# Mutations in a minibinder designed against PqqD

The target is coenzyme PQQ synthesis protein D (PqqD) from Cyclobacterium.

Target sequence: MSSKQISRSDSYVFNEIEGDIVMMDVSNGSYATLNETGKSIWLLLENPKTISEITEALLAEYEVSKEQCEKTVNEFLKKMAEANAIVIK

Starting binder sequence: MSDEEMKRRFIKRRKGLAFLVVDAARKRPVDVDLLLSNIYNQMREEVRESGVDEEEVMKVVERIIEEAREEVQ

Computed backbone of the complex, before any changes:
């Protein structure tokens, strides 16, 4: 899992609107707005990354413990995978 | 944040969402009616939960959806 690459799925389109990222599943019109942490992770996935790479980037940007950061990253990625917004290879 | 500012941000975000449908339709085959209907329904629920003036805001939402539909045609 930690060595696998995570990338954005083609099933979603998104745009930045007034500093927030809004994204929509083109198959059904379901949409969501990302919070600050979700936006940071989503922007990091402009290129495929491993969970370790995502976590390291966030630890460099935010004052949080590694444990809390890993938990947050894993929770976000789980939600995105369940929504088919990311691909894990 | 004022009620006017909240309405303005809400409306601008919904315009952006509707135009994601327009942009997608220009690039790939999508069911525009399904997408716009589902977006409308989700926007309506958000208005009800937000406490903004539902009647006024939903008239603008309906125009946004119709404009997106026309842009695709």
């Amino acid at each position: 899992m930690s060595s696998k690459q995570i990338s954005r799925s083609d099933s979603y389109v998104f745009n930045e609107i007034e500093g927030d990222i809004v994204m929509m599943d083109v198959s059904n019109g379901s949409y969501a707005t990302l919070n600050e942490t979700g936006k940071s992770i989503w922007l990091l996935l402009e290129n495929p990354k491993t969970i370790s790479e995502i976590t390291e980037a966030l630890l460099a940007e935010y004052e949080v413990s590694k444990e809390q950061c890993e938990k947050t990253v894993n929770e976000f990625l789980k939600k995105m995978a369940e929504a088919n917004a990311i691909v894990i290879k | 944040m004022s009620d006017e500012e909240m309405k303005r941000r809400f409306i601008k975000r919904r315009k952006g969402l509707a135009f994601l449908v327009v942009d997608a339709a220009r690039k790939r085959p999508v069911d525009v009616d399904l997408l716009l209907s589902n977006i409308y329904n989700q926007m309506r629920e958000e208005v009800r939960e937000s406490g903004v003036d539902e009647e006024e805001v939903m008239k603008v939402v309906e125009r946004i959806i119709e404009e997106a539909r026309e842009e695709v045609q």

All structures and effects on binding described here are computed predictions, not measurements.

## 1. Positions 12, 20 and 35

The first mutant binder has methionine in place of Lys12, phenylalanine in place of Leu20 and tyrosine in place of Leu35. It is predicted to bind about as tightly as the starting design, which remains the template, the best design so far. Met12 gives up a salt bridge to target Glu18. Phe20 extends its packing to target Asn15, Ile17 and Val22, and Tyr35 hydrogen-bonds to the backbone of target Val26. Hydrogen bonds are lost elsewhere, so gains and losses may cancel.

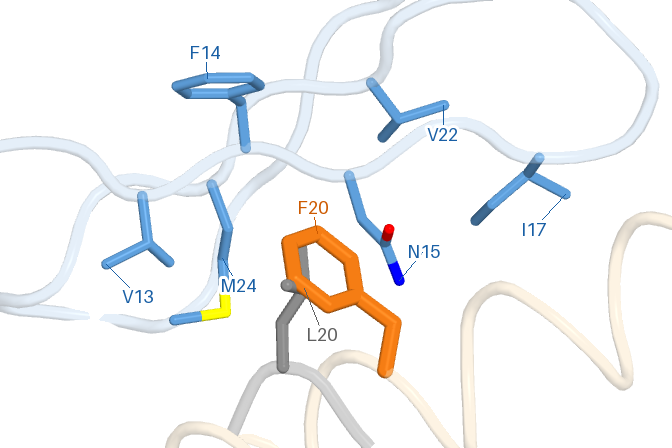
Phenylalanine (orange) in place of binder Leu20 (gray), with target Val13, Phe14, Asn15, Ile17, Val22 and Met24 in blue. Throughout, dashed lines are the polar contacts of just the one model drawn; the discussion ignores those that don't recur across predictions.

## 2. Positions 30, 39 and 46

In this binder, phenylalanine in place of both Val30 and Ile39, with alanine in place of Glu46, greatly reduces predicted binding. In the template, Ile39 rests against target Met24, Gly29 and Tyr31, and Glu46 hydrogen-bonds to that tyrosine. The mutant cannot be placed reliably on the target, so crowding at position 39 and loss of the hydrogen bond are only possible causes.

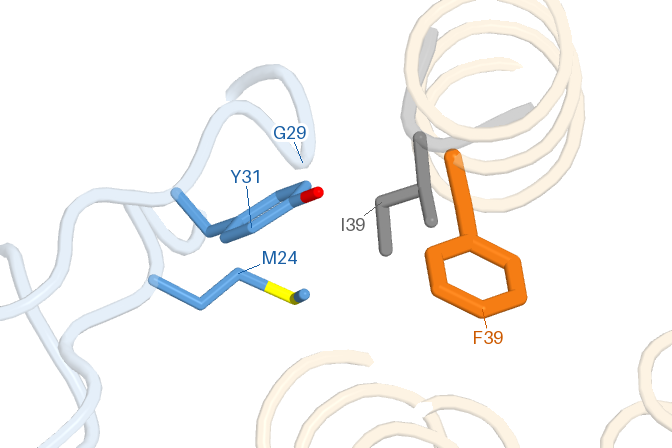
Phenylalanine in place of binder Ile39, with target Met24, Gly29 and Tyr31.

## 3. Position 19

With aspartate in place of Phe19, modelled binding moves upward relative to the template. Neither residue makes a persistent contact with the target, so the contacts do not explain the gain. This mutant becomes the template, and Asp19 is carried forward.

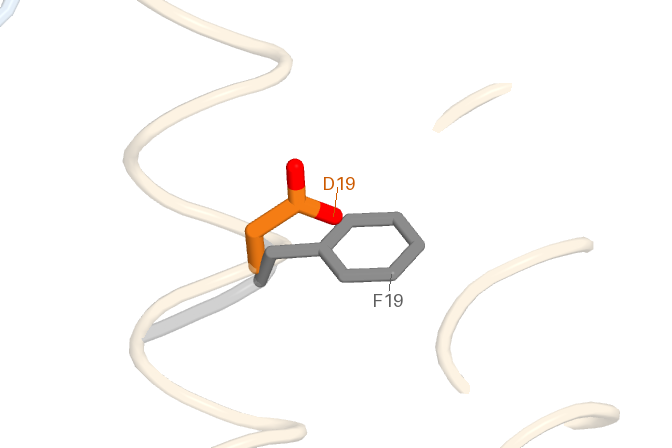
Aspartate in place of binder Phe19, with no target residue near enough to show.

## 4. Position 46

The mutant with leucine in place of Glu46 is predicted to bind less tightly than the template. The glutamate, on the binder's second helix, both touches target Tyr31 and hydrogen-bonds to it, whereas leucine does neither. Binder Arg14 picks up contacts with the same tyrosine, apparently without making up the loss.

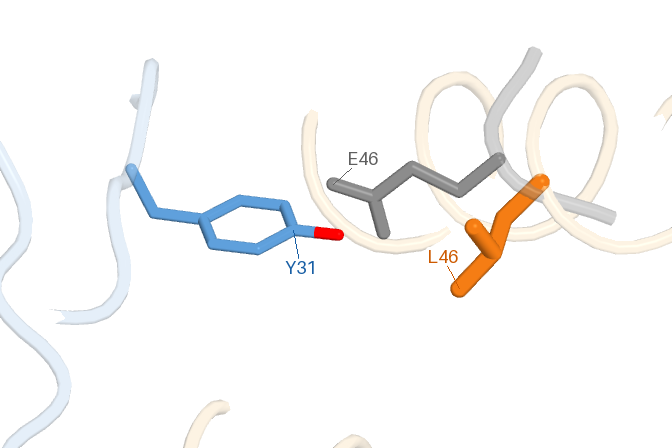
Leucine in place of binder Glu46, with target Tyr31.

## 5. Positions 30, 38 and 42

Together, alanine in place of Val30, valine in place of Asn38 and arginine in place of Gln42 reduce computed binding. Binder Asn38 and Gln42 hydrogen-bond to the target backbone at Asn28 and Tyr31, respectively. Both bonds disappear, although Arg42 still lies against the tyrosine, and Ala30 loses a marginal contact with target Val26. The missing bonds are a plausible cause, but no single mutation can be blamed.

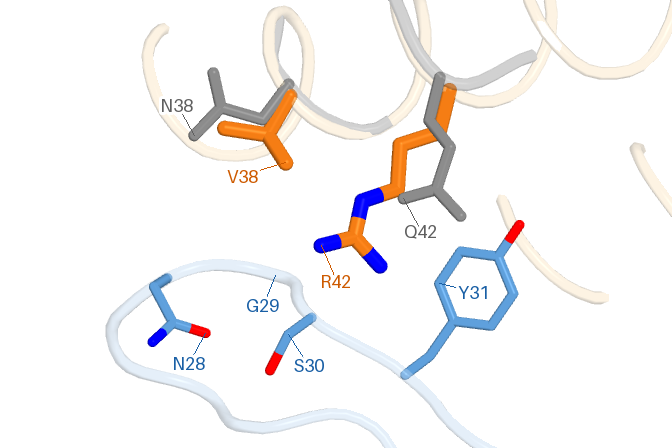
Arginine in place of binder Gln42 and valine in place of Asn38, with the old binder overlaid on the new pose beside target Asn28, Gly29, Ser30 and Tyr31.

## 6. Position 16

With tryptophan in place of Gly16, predicted binding moves downward. The glycine, on the first helix, only grazes target Ile17, while the indole ring lies against target Ile17 and Glu18. That glutamate, however, loses its salbridge-forming partner, binder Arg8, and its packing with binder Lys12. The large ring seems to displace more useful contacts than it adds.

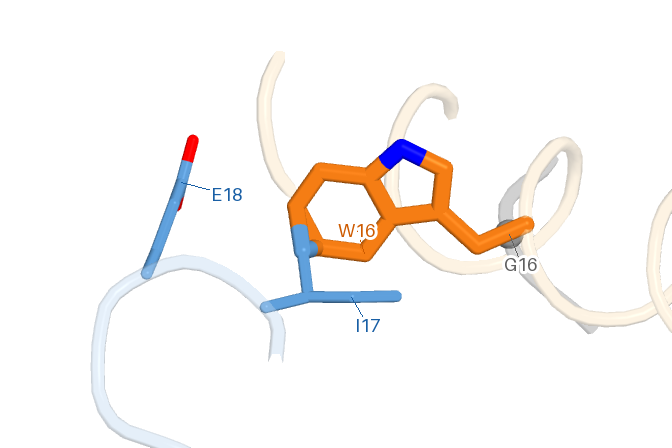
Tryptophan in place of binder Gly16, with target Ile17 and Glu18.

## 7. Position 20

The complex with tyrosine in place of binder Leu20 is predicted to be far weaker than that of the template. The leucine sits on a hydrophobic patch formed by target Val13, Phe14 and Met24, and the mutant has no reliable bound arrangement. Since phenylalanine is tolerated in mutant 1, albeit alongside other mutations, the difficulty may lie in accommodating the polar hydroxyl.

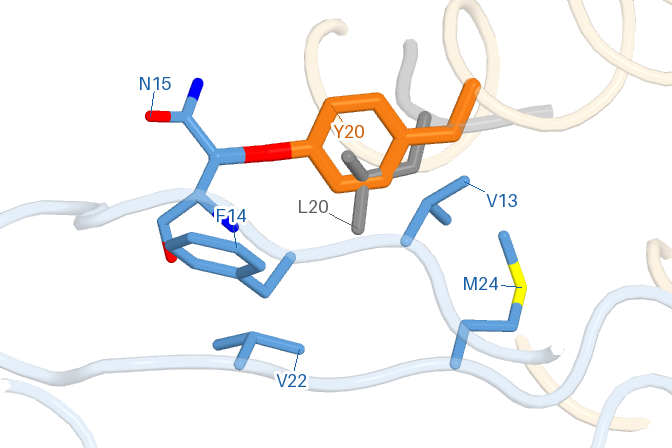
Tyrosine in place of binder Leu20, with target Val13, Phe14, Asn15, Val22 and Met24.

## 8. Position 38

In this binder, proline in place of Asn38 reduces predicted binding. The asparagine's packing and backbone hydrogen bond at target Asn28 give way to a contact with target Gly29, and binder Leu20, Leu35 and Ile39 each lose a contact. Proline may distort the second helix, and like valine in mutant 5 it has no side-chain group to form the bond.

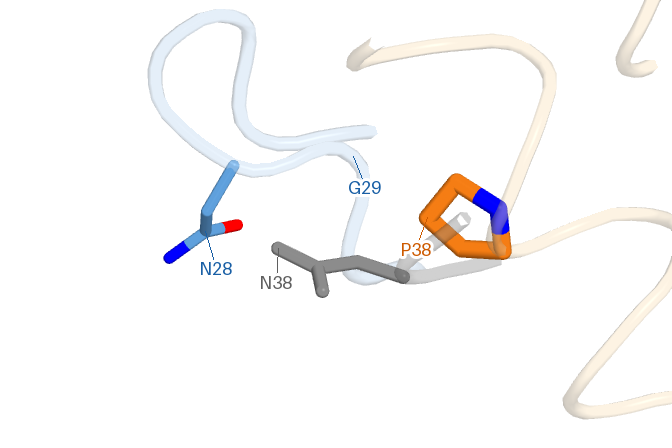
Proline in place of binder Asn38, with target Asn28 and Gly29.

## 9. Position 46

With lysine in place of Glu46, modelled binding falls below that of the template. Lysine only brushes target Tyr31 and forms no hydrogen bond with it. The tyrosine also loses its packing with binder Ile39 and its backbone bond to binder Gln42. As with leucine, a looser hold on this tyrosine probably accounts for the decline.

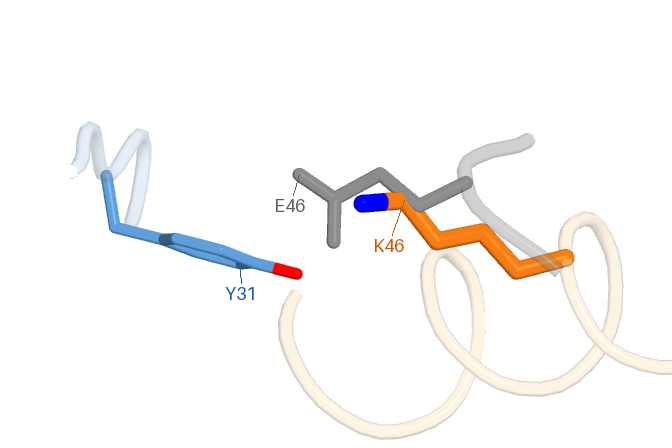
Lysine in place of binder Glu46, with target Tyr31.

## 10. Positions 8, 28 and 39

The mutant with isoleucine in place of Arg8, proline in place of Arg28 and glycine in place of Ile39 is expected to bind far less tightly than the template. Position 8 loses its salt bridge to target Glu18, and loop position 28 loses its contacts with target Asp10 and Val26. Gly39, lacking a side chain, scarcely reaches target Gly29 and Tyr31. All three mutations remove contacts, and their shares cannot be separated.

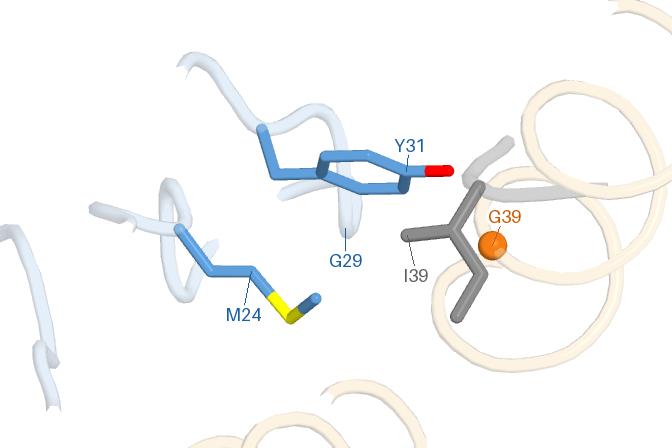
Glycine in place of binder Ile39, with target Met24, Gly29 and Tyr31.

## 11. Position 13

Tyrosine in place of binder Arg13 reduces computed binding. The salt bridge to target Asp20 becomes a hydrogen bond, and the ring lies against target Ile17, Asp20, Val22 and Thr33. The added contact apparently fails to repay the lost charge pair, perhaps because a large, rigid ring fits this site poorly.

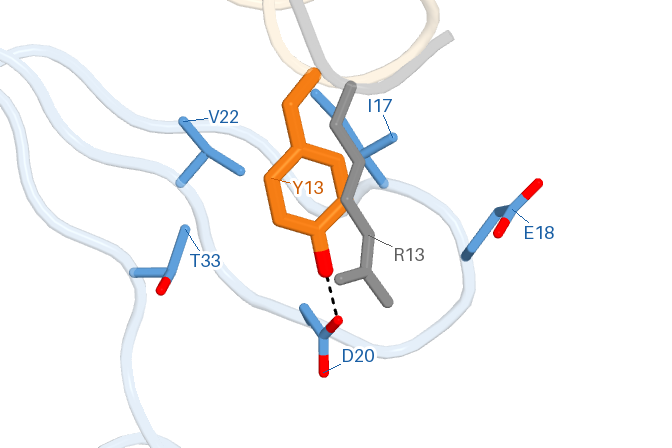
Tyrosine in place of binder Arg13, with target Ile17, Glu18, Asp20, Val22 and Thr33.

## 12. Position 16

With alanine in place of Gly16, predicted binding moves upward. Glycine's faint contact with target Ile17 is gone, and alanine makes no lasting contact of its own. Nearby, however, binder Lys12 now meets target Ile17, and binder Arg13 and Leu20 meet target Val22. Alanine favors helices and may steady this one without tryptophan's bulk. Ala16 joins Asp19 in the template.

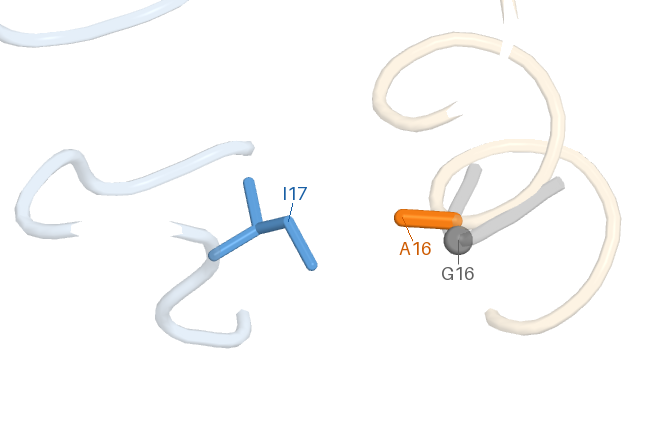
Alanine in place of binder Gly16, with target Ile17.

## 13. Positions 7, 24 and 60

The mutant with histidine in place of Lys7, leucine in place of Ala24 and glutamate in place of Val60 is predicted to bind less tightly than the template. Leu24 makes fuller contact with target Val26 than alanine does, but binder Leu35 loses that valine, and binder Arg28 loses its bond to the backbone of target Asp10. Positions 7 and 60 have no consistent target contact before or after, though indirect effects remain possible.

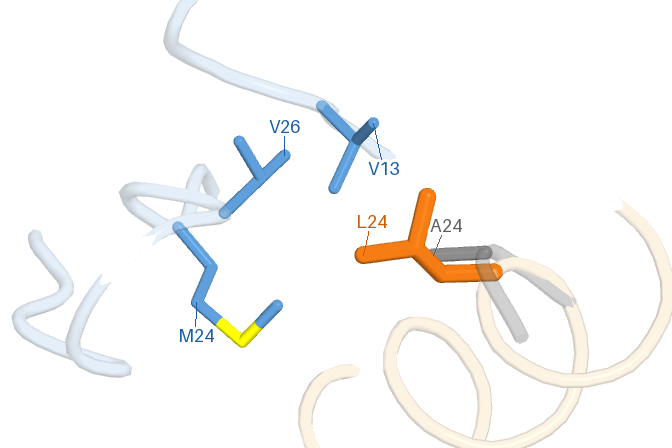
Leucine in place of binder Ala24, with target Val13, Met24 and Val26.

## 14. Positions 13, 34 and 39

Together, isoleucine in place of Arg13, arginine in place of Leu34 and asparagine in place of Ile39 greatly boost predicted binding. Ile13 gives up the salt bridge to target Asp20 and packs against target Val22, Tyr31 and Thr33. Where Leu34 hardly reaches target Ser27, Arg34 hydrogen-bonds to its backbone and lies against target Asn28. Asn39 loses isoleucine's contact with target Met24 but bonds to the backbone of target Gly29 and stays against Tyr31.

Compact packing and added backbone bonds may both contribute, although no mutation is tested alone. All three are carried into the template.

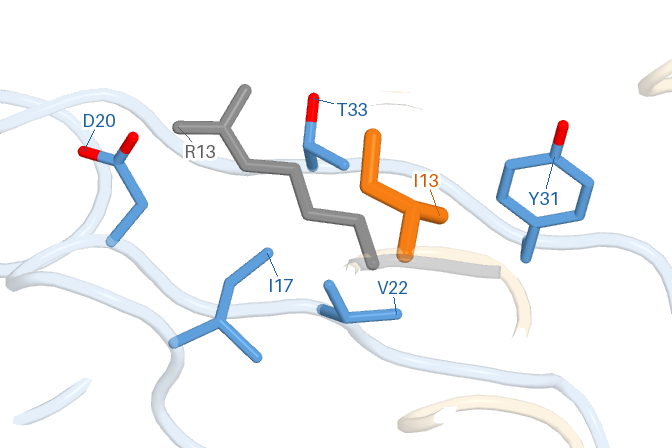
Isoleucine in place of binder Arg13, with target Ile17, Asp20, Val22, Tyr31 and Thr33.

## 15. Positions 16, 17 and 35

With tyrosine in place of Ala16, valine in place of Leu17 and histidine in place of Leu35, modelled binding drops sharply. Binder Leu17 spans target Val22, Met24 and Tyr31, whereas the shorter valine reaches only the last. Tyr16 adds contact with target Ile17, and His35 bonds to the backbone of target Val26. Lost hydrophobic packing and bulk at position 16, as in mutant 6, may outweigh these additions.

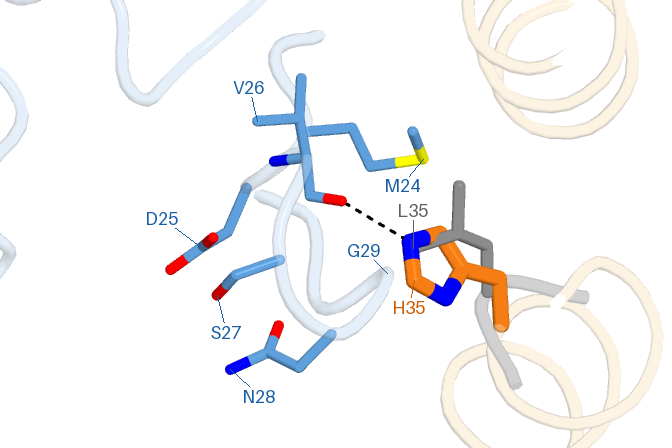
Histidine in place of binder Leu35, with the target segment from Met24 to Gly29.

## 16. Position 42

The complex with asparagine in place of binder Gln42 is predicted to be much weaker than that of the template. Asparagine has the same amide on a side chain one carbon shorter, and it still touches target Tyr31 but no longer bonds to its backbone. Binder Ile13, Leu17 and Arg34 also lose packing contacts, while binder Arg9 and Arg14 gain polar ones. Precise placement of the amide appears to matter.

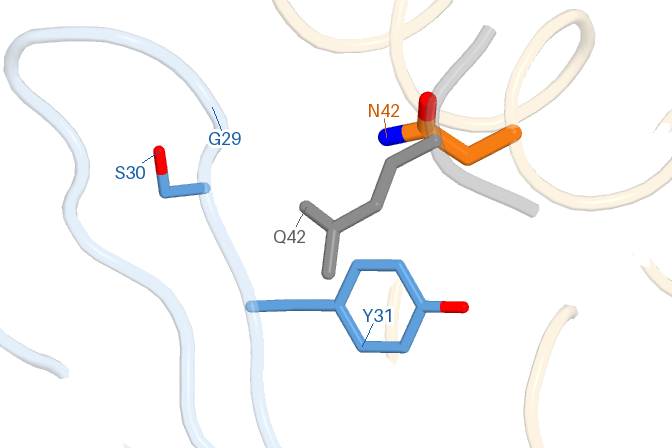
Asparagine in place of binder Gln42, with target Gly29, Ser30 and Tyr31.

## 17. Position 13

In this binder, threonine in place of Ile13 leaves predicted binding essentially unaltered. Threonine keeps the contacts with target Val22 and Tyr31 but not Thr33, and binder Arg9 loses its salt bridge to target Asp20. Threonine and isoleucine both branch at the β-carbon, suggesting that compact shape matters more here than strict hydrophobicity. The template retains Ile13.

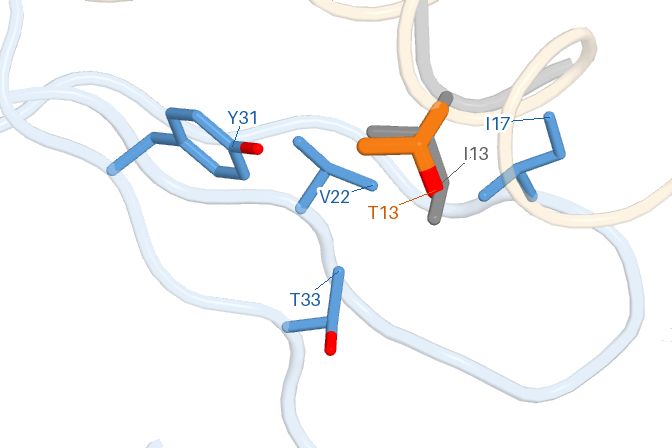
Threonine in place of binder Ile13, with target Ile17, Val22, Tyr31 and Thr33.

## 18. Positions 21, 39 and 46

With leucine in place of Val21, threonine in place of Asn39 and arginine in place of Glu46, computed binding moves neither clearly up nor down. Leu21 makes less contact with target Met24 than valine does, while Thr39 reaches that methionine and bonds to target Gly29, backbone to backbone. Unlike leucine or lysine at this position, Arg46 stays packed against target Tyr31 and hydrogen-bonds to its backbone. These contacts may stand in for the old ones, and the template is unchanged.

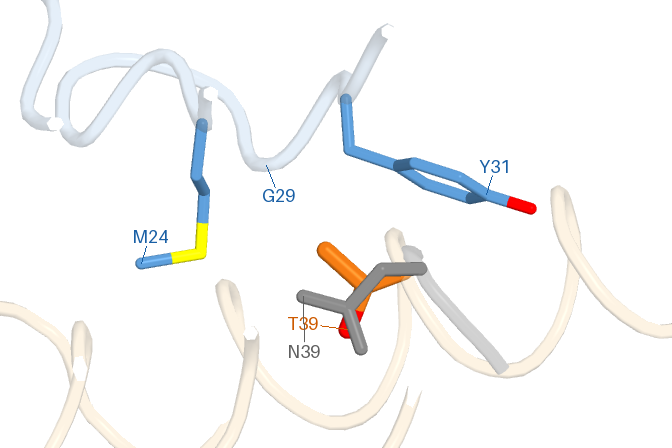
Threonine in place of binder Asn39, with target Met24, Gly29 and Tyr31.

## The resulting design and what the predictions favor

The best design is mutant 14, which is predicted to bind far more tightly than the starting binder, through a confidently modelled interface. It carries the new residues Ile13, Ala16, Asp19, Arg34 and Asn39.

Final binder sequence: MSDEEMKRRFIKIRKALADLVVDAARKRPVDVDRLLSNNYNQMREEVRESGVDEEEVMKVVERIIEEAREEVQ

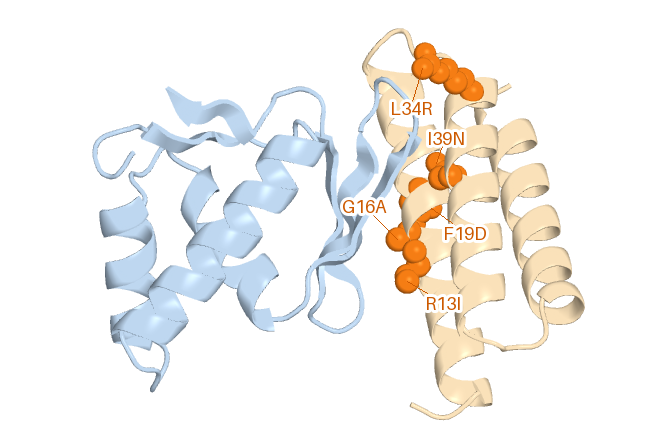
The final complex, with the target in pale blue, the binder in pale orange and side chains that differ from the start as orange spheres.

On the binder's first helix, the predictions favor moderately sized side chains against the target's strands around Val22, Met24 and Tyr31: isoleucine or threonine at 13, alanine at 16, and leucine at 17 and 20. Binder Arg8, Arg9 and Lys12 border this patch with salt bridges to target Glu18 and Asp20. Aspartate is favored over phenylalanine at 19, for reasons the contacts do not reveal.

On the second helix, they favor hydrogen bonds to the target backbone. Binder Arg34, Asn38, Asn39 and Gln42 pair with target Ser27, Asn28, Gly29 and Tyr31, respectively, with the clearest evidence for glutamine at 42. Binder Leu35 packs alongside, and position 46 is best served by a side chain that both touches and hydrogen-bonds to target Tyr31.

The predictions disfavor large rings at binder position 16, tyrosine at 13 or 20, proline at 38, a shortened amide at 42, and leucine or lysine at 46. Valine at 17 and glycine or phenylalanine at 39 are also suspect, although they appear only in combination with other mutations.